# Redesigning a Minibinder Against a Bacterial Catalase-Peroxidase

The target is a bacterial catalase-peroxidase, possibly one domain of it: MIWQDPVPAVDYKLVDKEDINRLKSKVLNSGLTTAELVRTAWASASTFRGTDMRGGANGARIRLAPQKDWPANDPNELAKVLKILGDIQNDFNNAQTEGKKISLADLIVLGGSVAIEQAAKNSGYTIQVPFVPGRTDATQAMTDVSSFEVLQPAADGFRNYFDKSNQKSPPEMLVDKASLLKLTVPEMTVLVGGMRVLNANSGQTPYGVFTDKPGRLSNDFFTNLLDMSTDWRKSKELDGIYEGFDRKSGQLKWKATSVDLIFGANSELRAVAEFYATDDAKEKFVNDFVKTWVKVMNADRFDLKNEETRM

The starting binder is a 73-residue minibinder: GKSLKDYLTEEYREILVRRMARRLGKKSPRLKREFLKLKKAGASDDALHRFYHRNIQDDPFRERSEEHEGLFD

This is the structural model for those sequences.
């Protein structure tokens, strides 16, 4: 039997496609950026652990103690994003006359979905990110702080977050995180590359953001990682940071962590990075990123049966 | 999980070989021809990788690749 963190039952009518389209429009017009929406949705869903099935986006526990205060989640930004999404939720639910509602848990995921759709459109691809409502909002009373503190990420390479108290290296912690999320190595690779160009690092750090056009869902991370004109050196001033200089001019182009550089340095990961760096891989990258993103957003949705949600 | 080798499909391998050959050709058409002859003769992926790194000295990760072997062990 799979044990999951408890959430309230759905006891209201779920949003339909017209409602979802209206809510997407509200999110797009809210002033929230692609990066803010992607970071919040990732932070909510990526607590899922395939080992014990704890965590995940259902319950919106990202808004509750202890999760709302985790450094990886950037509490000040998170509070702003959740306030705006909460206002959209309240306005929508208060306008309903037939018992229809959207949970904040669902709206957080929908916000990430619309941000990714916009980012794909900005790179030339009109796509829909699958979204299936049915998450509910847990209460703090249902959320024991000490029991949930164990879900705190010591590292999250998808957000380029690393607590120096870790005994494993940042690339090793990335692989462990991908394993907990039940991701394959190509899935891990495509998510890192996409999260970087969407500017989704914890704390808004610039490391690994190998694009002059952040907010476009492009394969720029891979093409620029593998640029033969770049000479990578350890930073003299920032421990764990690398600086990429143009070999000919000496101009500083990029900054990176070891997580970013592992995709060029590890021979097995390099094969995947080379695949996504090709000029004819741009559309496949977008589609594979969306598919993998949805896999993470739905990791705790054991109530769904289609292939995109199966574990 | 599974090792990286379990997830690599023939598609990934073919793209990798094509990109290696293209980079070698930019250095020297002779190097590209030699690389492709090795592949046609059945050289292993490791042998092709070693040929590539011997001849592509400006690869930004040439010196670091061995330091990070075993990541998936």
């Amino acid at each position: 039997m799979i044990w999951q963190d408890p959430v309230p039952a759905v006891d209201y009518k779920l949003v339909d496609k017209e409602d979802i389209n209206r809510l997407k429009s509200k999110v797009l017009n809210s002033g929230l950026t692609t990066a803010e929406l992607v970071r919040t949705a990732w932070a909510s869903a990526s607590t899922f652990r395939g080992t014990d099935m704890r965590g995940g986006a259902n319950g919106a526990r990202i808004r509750l103690a202890p999760q709302k205060d985790w450094p990886a989640n950037d509490p000040n930004e998170l509070a702003k994003v959740l306030k705006i999404l909460g206002d959209i939720q309240n306005d929508f639910n208060n306008a309903q006359t037939e018992g229809k509602k959207i949970s904040l848990a669902d709206l957080i995921v929908l916000g990430g979905s619309v941000a990714i759709e916009q980012a794909a459109k900005n790179s030339g691809y009109t796509i829909q990110v699958p979204f299936v409502p049915g998450r509910t909002d847990a209460t703090q009373a249902m959320t024991d702080v000490s029991s949930f503190e164990v879900l705190q990420p010591a590292a999250d390479g998808f957000r380029n977050y690393f607590d120096k108290s870790n005994q494993k290296s940042p690339p090793e912690m990335l692989v462990d995180k991908a394993s907990l999320l039940k991701l394959t190595v190509p899935e891990m690779t495509v998510l890192v590359g996409g999260m970087r160009v969407l500017n989704a690092n914890s704390g808004q750090t610039p490391y690994g953001v190998f694009t002059d056009k952040p907010g476009r869902l492009s394969n720029d991370f891979f093409t620029n990682l593998l640029d033969m004109s770049t000479d990578w050196r350890k930073s003299k001033e920032l421990d764990g940071i690398y600086e990429g200089f143009d070999r000919k001019s000496g101009q500083l182009k990029w900054k990176a962590t070891s997580v970013d550089l592992i995709f060029g340095a590890n021979s097995e990961l390099r094969a995947v990075a080379e695949f996504y760096a090709t000029d004819d891989a741009k559309e496949k990258f977008v589609n594979d990123f969306v598919k993998t993103w949805v896999k993470v957003m739905n990791a705790d949705r054991f109530d769904l049966k289609n292939e995109e949600t199966r574990m | 999980g599974k090792s990286l080798k379990d997830y690599l499909t023939e598609e990934y391998r073919e793209i990798l070989v094509r990109r290696m050959a293209r980079r070698l050709g930019k250095k020297s058409p002779r190097l590209k021809r030699e690389f492709l002859k090795l592949k046609k003769a059945g050289a292993s992926d490791d042998a092709l990788h070693r040929f590539y790194h011997r001849n592509i000295q400006d690869d930004p990760f040439r010196e670091r690749s061995e330091e990070h072997e075993g990541l998936f062990d």

Every structure and every change in binding described here is computed, by a model that judges predicted interfaces, and none has been measured.

## Helix 4 and the loop before it

**Step 1.** Phe61 lies on the binder's helix 4. The starting design is the running best; what happens when F61K swaps this aromatic side chain for a long, positively charged one?

Result: F61K ranks far worse, so the starting design stays the running best. Phe61 sits against the target's Leu225, Trp232, Leu261, Gly264 and Ala265, a largely nonpolar surface. With Lys61 the model settles on no reliable placement, so there are no new contacts to read. A likely reason is that a charged side chain is a poor replacement for an aromatic one among these nonpolar neighbors.

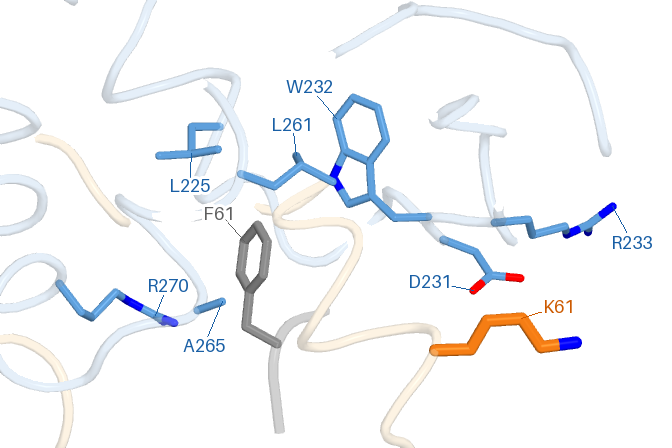
F61K on the binder, with the variant laid onto the earlier design's pose (old side chain gray, new one orange) and target residues including Leu225, Trp232, Leu261 and Ala265 in blue. In every panel, a dashed line is a polar contact in that particular model; the description keeps to bonds found in a majority of the models.

**Step 2.** Asp58 is in the loop just before helix 4. D58E keeps the negative charge and lengthens the side chain. Does the running best tolerate the extra length?

Result: Predicted binding is much weaker with D58E, and the running best is unchanged. In the starting design, the backbone of Asp58 hydrogen-bonds to the target's Arg247. The Glu58 variant has no dependable predicted pose, so the fate of that bond is unknown. Since the charge is the same in both, the added length may be what this tight spot resists, but the contacts do not settle it.

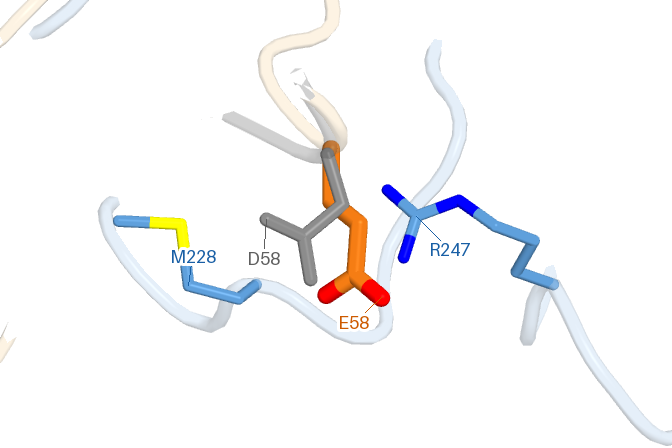
D58E on the binder, with the variant laid onto the earlier design's pose, beside the target's Met228 and Arg247.

## Helix 1

**Step 3.** Arg23 is on helix 1. R23M replaces its positive charge with an uncharged, flexible, nonpolar side chain. How does the running best respond?

Result: R23M ranks worse and is not kept. Arg23 lies against the target's Met228 and forms a salt bridge with Glu274, though it also sits near Arg270, which carries the same charge. No trustworthy pose is predicted for Met23. Methionine cannot form the salt bridge, which may account for the drop.

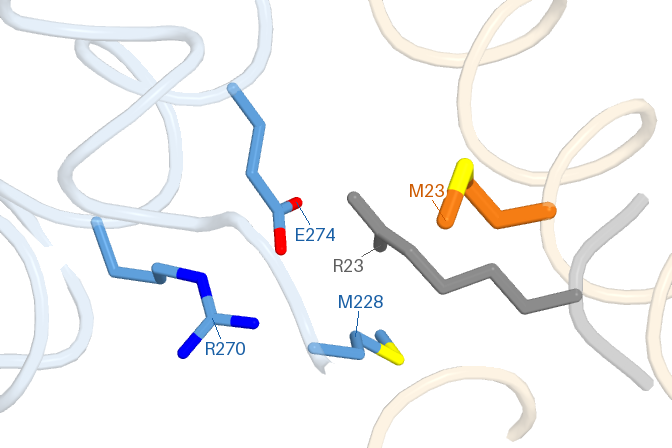
R23M on the binder, with the target's Met228, Arg270 and Glu274.

**Step 4.** Tyr12 is also on helix 1, nearer its start. Y12E exchanges a large aromatic side chain for a negatively charged one. What does the running best gain or lose?

Result: Y12E is predicted to boost binding by a large margin, and it becomes the running best. Tyr12 rests against the target's Pro186, Val272 and Phe275. Glu12 keeps Phe275, gives up the other two, and adds Lys284, both as a neighbor and as a salt-bridge partner, although Asp288 brings a like charge nearby. The whole pose also shifts: Tyr7 gains contact with Glu268 and Val272, Leu8 gains Phe275, and Asp59 loses Met228. The opposite charges of Glu12 and Lys284 probably help, but the share owed to the shift cannot be separated out.

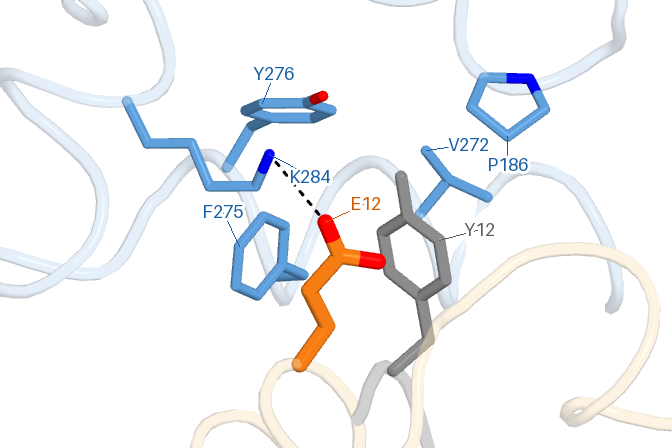
Y12E on the binder, with the target's Pro186, Val272, Phe275, Tyr276 and Lys284.

## The N-terminal loop and the middle of helix 4

**Step 5.** Leu8 sits in the loop leading into helix 1. L8V, made on the running best that now carries Glu12, trims the side chain while keeping it nonpolar. Is the smaller side chain enough?

Result: Predicted binding is far weaker, and L8V is dropped. Leu8 presses against the target's Phe275. Val8 loses that contact and makes only faint ones with Glu268, Ala271 and Val272. Around it, Tyr7 loses Glu268 and Val272, and Glu12 no longer lies against Lys284, while Asp59 regains Met228. The shorter side chain probably fills the space beside Phe275 less well.

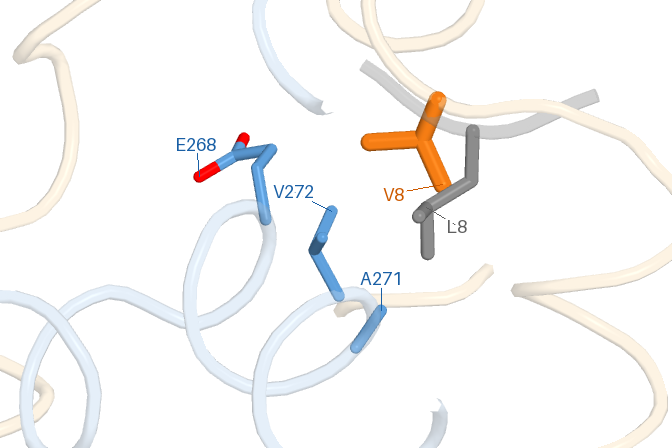
L8V on the binder, with the old binder laid onto the new pose, beside the target's Glu268, Ala271 and Val272.

**Step 6.** Arg64 is on helix 4, and R64K swaps one positively charged side chain for another. Does the running best notice the difference?

Result: Predicted binding is essentially unchanged, so the running best stays as it was. Arg64 is close to the target's Arg270, an unfavorable pairing of like charges. Lys64 makes only light contact with Ala265, Asn266 and Ser267. Both versions carry a positive charge, which fits the flat outcome.

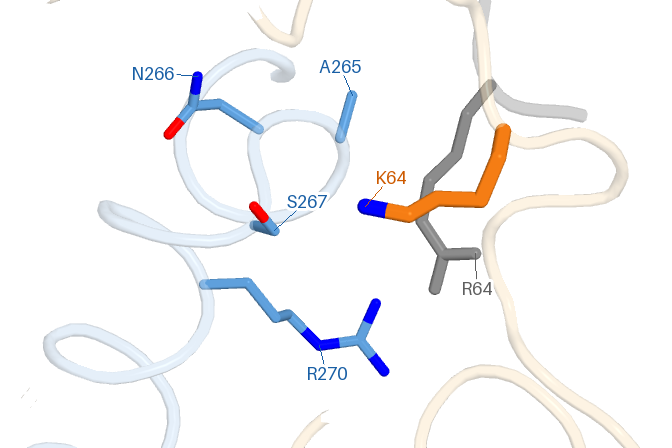
R64K on the binder, with the target's Ala265, Asn266, Ser267 and Arg270.

**Step 7.** Lys2 lies near the very start of the binder, in a loop. K2I replaces a charged side chain with a nonpolar one. What does that do to the running best?

Result: K2I ranks worse and is set aside. Lys2 has only a slight contact with the target's Glu268, whereas Ile2 lies more firmly against it. More contact therefore does not bring a better ranking here. One possible reason is that isoleucine gives up a positive charge beside an acidic residue.

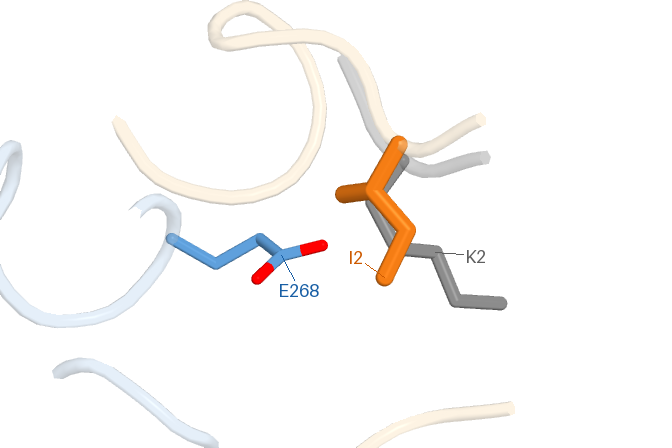
K2I on the binder, with the target's Glu268.

## Helix 3 and the start of helix 4

**Step 8.** Tyr52 is on helix 3. Y52A cuts its side chain back to a single methyl group. How much does the running best depend on what is removed?

Result: Y52A is predicted to diminish binding severely, and the running best stands. Tyr52 both hydrogen-bonds to the target's Glu274 and lies against it; Ala52 has no lasting contact with the target. His49 picks up a hydrogen bond to Glu274, but the side chain of Arg19 loses one to that residue's backbone. Alanine is too small and nonpolar to replace what tyrosine offers, which likely explains much of the loss.

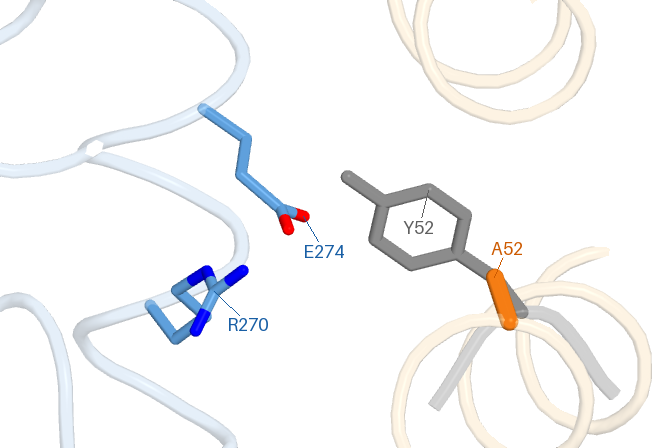
Y52A on the binder, with the target's Arg270 and Glu274.

**Step 9.** Pro60 is at the start of helix 4, next to Phe61. P60E replaces a compact, rigid residue with a longer, negatively charged one. Where does this leave the running best?

Result: P60E ranks better and becomes the running best, joining Y12E. Pro60 touches the target's Leu226 and shares a backbone-to-backbone hydrogen bond with Trp232. Glu60 instead lies against Trp232 and Tyr242. Elsewhere, Arg64 gains contact with Leu261 and Phe72 with Asn266, while His68 trades a backbone hydrogen bond to Asn266 for a hydrogen bond to Ser169. The longer side chain may simply reach more of the target, but the contacts do not show which of these changes matters most.

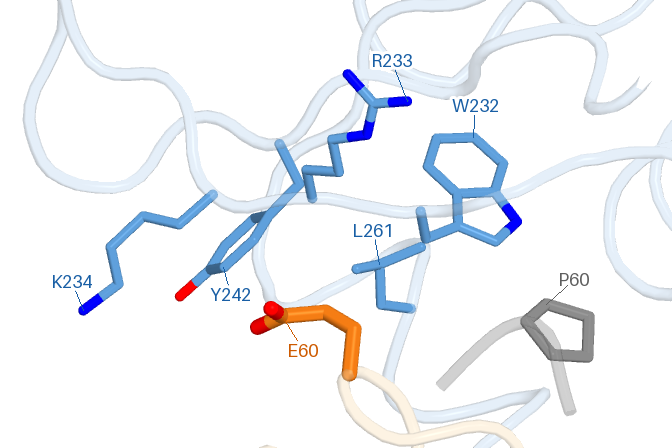
P60E on the binder, with the old binder laid onto the new pose, beside the target's Trp232, Arg233, Lys234, Tyr242 and Leu261.

## The helix 3–helix 4 loop, the C-terminal tail and helix 3

**Step 10.** Gln57 is in the loop between helices 3 and 4. Q57V removes its polar group and leaves a small nonpolar side chain. Does the running best, now with Glu12 and Glu60, need that polarity?

Result: Q57V ranks about level, so it is not carried forward. The side chain of Gln57 hydrogen-bonds to the backbone of the target's Gly264 and Ala265. Val57 lies against Arg270 instead. His53 also gains Arg270 and Ile56 gains Met228, while Phe72 loses Asn266. The new packing may roughly offset the lost hydrogen bonds.

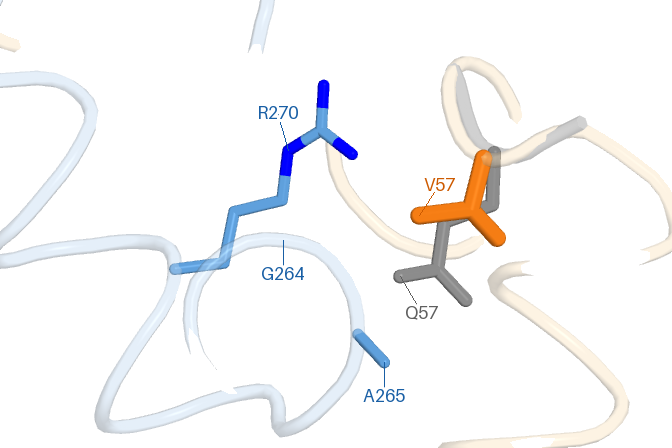
Q57V on the binder, with the target's Gly264, Ala265 and Arg270.

**Step 11.** Phe72 is in the tail after helix 4. F72L keeps the side chain nonpolar but removes the aromatic ring. Is the ring needed in the running best?

Result: Predicted binding is unchanged to any useful degree, and Phe72 remains. Both side chains meet the target's Val175, Val185, Glu268 and Leu269. Only the contact with Asn266 goes, and neighboring Leu71 loses the same residue. Either nonpolar side chain seems able to serve here.

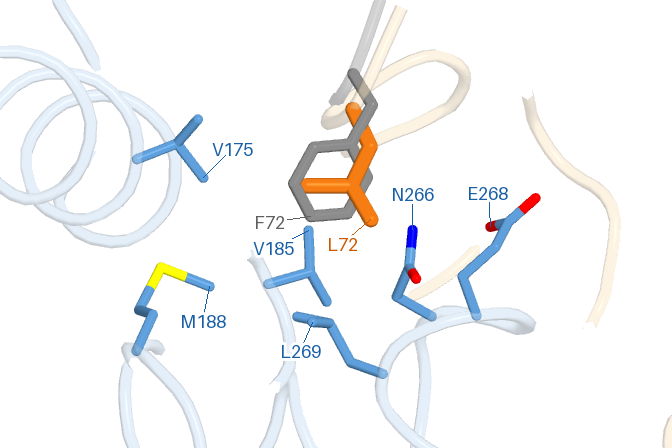
F72L on the binder, with the target's Val175, Val185, Met188, Asn266, Glu268 and Leu269.

**Step 12.** His53 is on helix 3. H53F replaces a polar ring with a nonpolar one. How does the running best fare?

Result: H53F ranks on a par with the running best, which is retained. The side chain of His53 hydrogen-bonds to the backbone of the target's Ala265 and touches Ser267. Phe53 spreads over Ala265, Asn266, Ser267 and Arg270. In addition, Gln57 gains a hydrogen bond to Arg270, and Arg64 gains contact with Ala265. Broader contact may make up for the lost hydrogen bond.

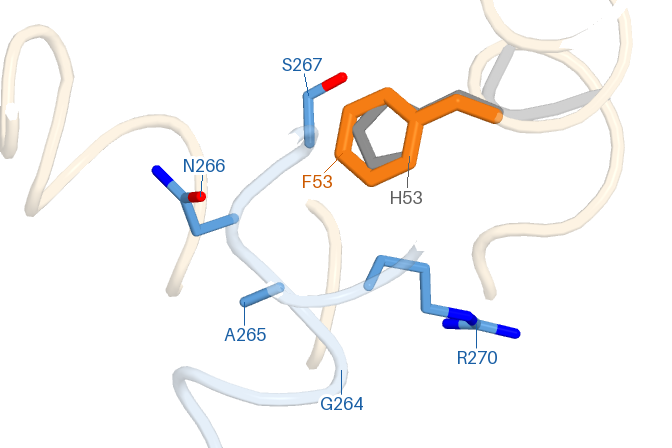
H53F on the binder, with the target's Gly264, Ala265, Asn266, Ser267 and Arg270.

## Helix 1 revisited

**Step 13.** R23M returns, this time on a running best that carries Glu12 and Glu60. Does the same mutation behave as it did on the starting design?

Result: No; this time predicted binding is about the same, and Arg23 is kept. Here Arg23 touches the target's Leu226, Met228 and Glu274, hydrogen-bonds through its side chain to the backbone of Leu226, and forms a salt bridge with Glu274, still close to Arg270. Met23 keeps only Met228. Lys27 gains Met228, and His49 exchanges a hydrogen bond to Ser267 for simple contact. Losing the like charge near Arg270 may offset part of the cost, but the contacts do not explain why the two backgrounds differ.

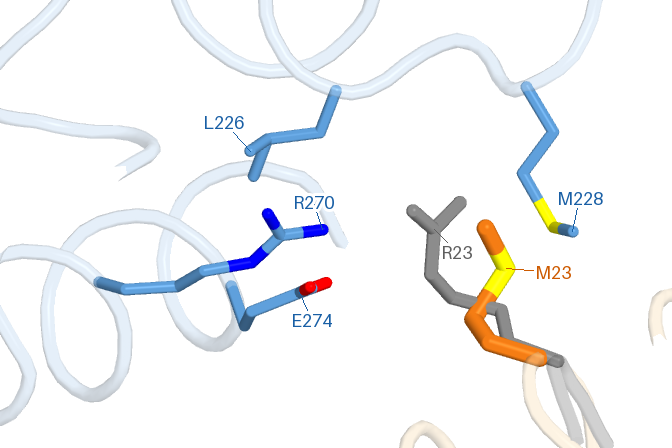
R23M on the binder carrying Glu12 and Glu60, with the target's Leu226, Met228, Arg270 and Glu274.

**Step 14.** E12W puts a large aromatic side chain at position 12 of the running best, in place of Glu12. Can bulk stand in for charge?

Result: E12W ranks far worse, and Glu12 stays. Glu12 lies against the target's Phe275 and Lys284 and forms a salt bridge with Lys284. No credible pose emerges for Trp12. Tryptophan cannot make that salt bridge, a plausible reason that also agrees with the lower rank of the original Tyr12.

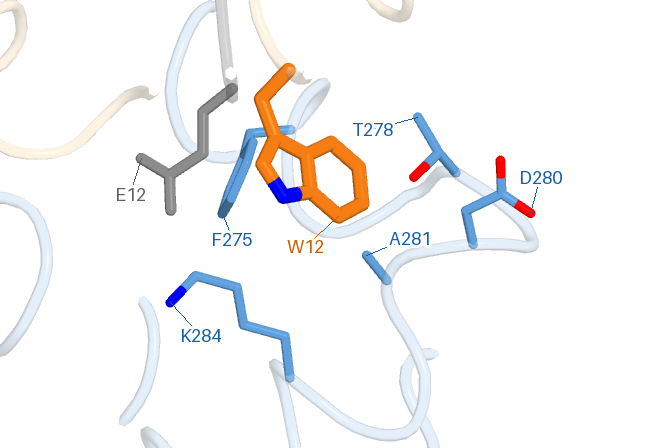
E12W on the binder, with the target's Phe275, Thr278, Asp280, Ala281 and Lys284.

**Step 15.** Leu16 is one turn further along helix 1. L16Y adds an aromatic ring and a polar group. Does the running best benefit?

Result: Predicted binding is unchanged, and Leu16 is retained. Both leucine and tyrosine lie against the target's Ala271 and Glu274, so the matching contacts agree with the matching ranks.

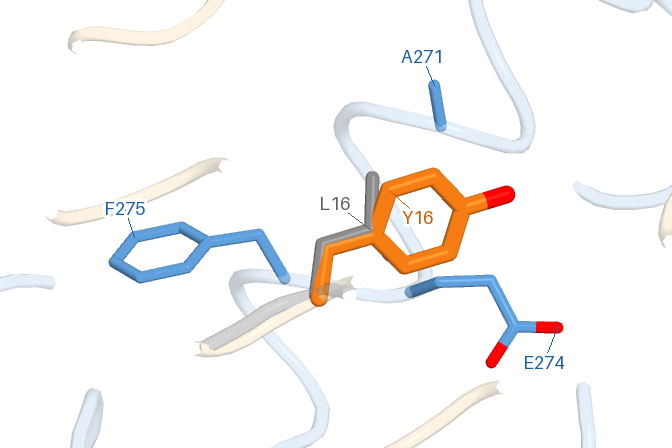
L16Y on the binder, with the target's Ala271, Glu274 and Phe275.

## The overall best and what this target wants

The overall best is the starting design with Y12E and P60E. It ranks far better than the start, and its predicted interface is confident.

The final binder sequence is: GKSLKDYLTEEEREILVRRMARRLGKKSPRLKREFLKLKKAGASDDALHRFYHRNIQDDEFRERSEEHEGLFD

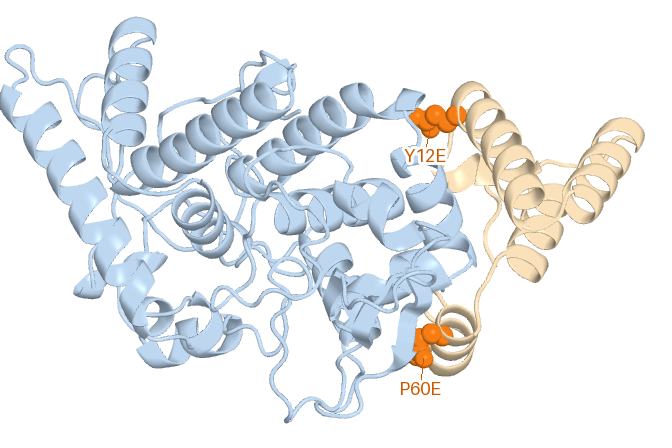
The whole final complex, with the target in pale blue, the binder in pale orange and the side chains that differ from the start as orange spheres.

The predictions favor a binder that matches charge at the edges and fills the nonpolar surface between them. At position 12 they favor glutamate, which can pair with the target's Lys284; both aromatic side chains modelled there rank far lower. At position 8, leucine is preferred to the shorter valine beside Phe275. At position 61, phenylalanine suits the nonpolar surface around Leu225, Trp232 and Leu261, and lysine is best avoided.

Tyrosine at position 52 appears important for its contact with Glu274, and alanine is a poor substitute. Position 58 favors aspartate over glutamate, though that comparison was made only on the starting design. Position 60 favors glutamate over proline near Trp232 and Tyr242, with the reason less certain because other contacts moved too. Position 2 favors lysine over isoleucine near Glu268.

Other positions look more forgiving. Leucine or tyrosine at 16, histidine or phenylalanine at 53, glutamine or valine at 57, arginine or lysine at 64, and phenylalanine or leucine at 72 rank about equally. Position 23 depends on its surroundings: arginine is preferred in the starting design, but methionine matches it once Glu12 and Glu60 are present. A mutation's predicted effect therefore belongs to its background, and is worth checking again when that background changes.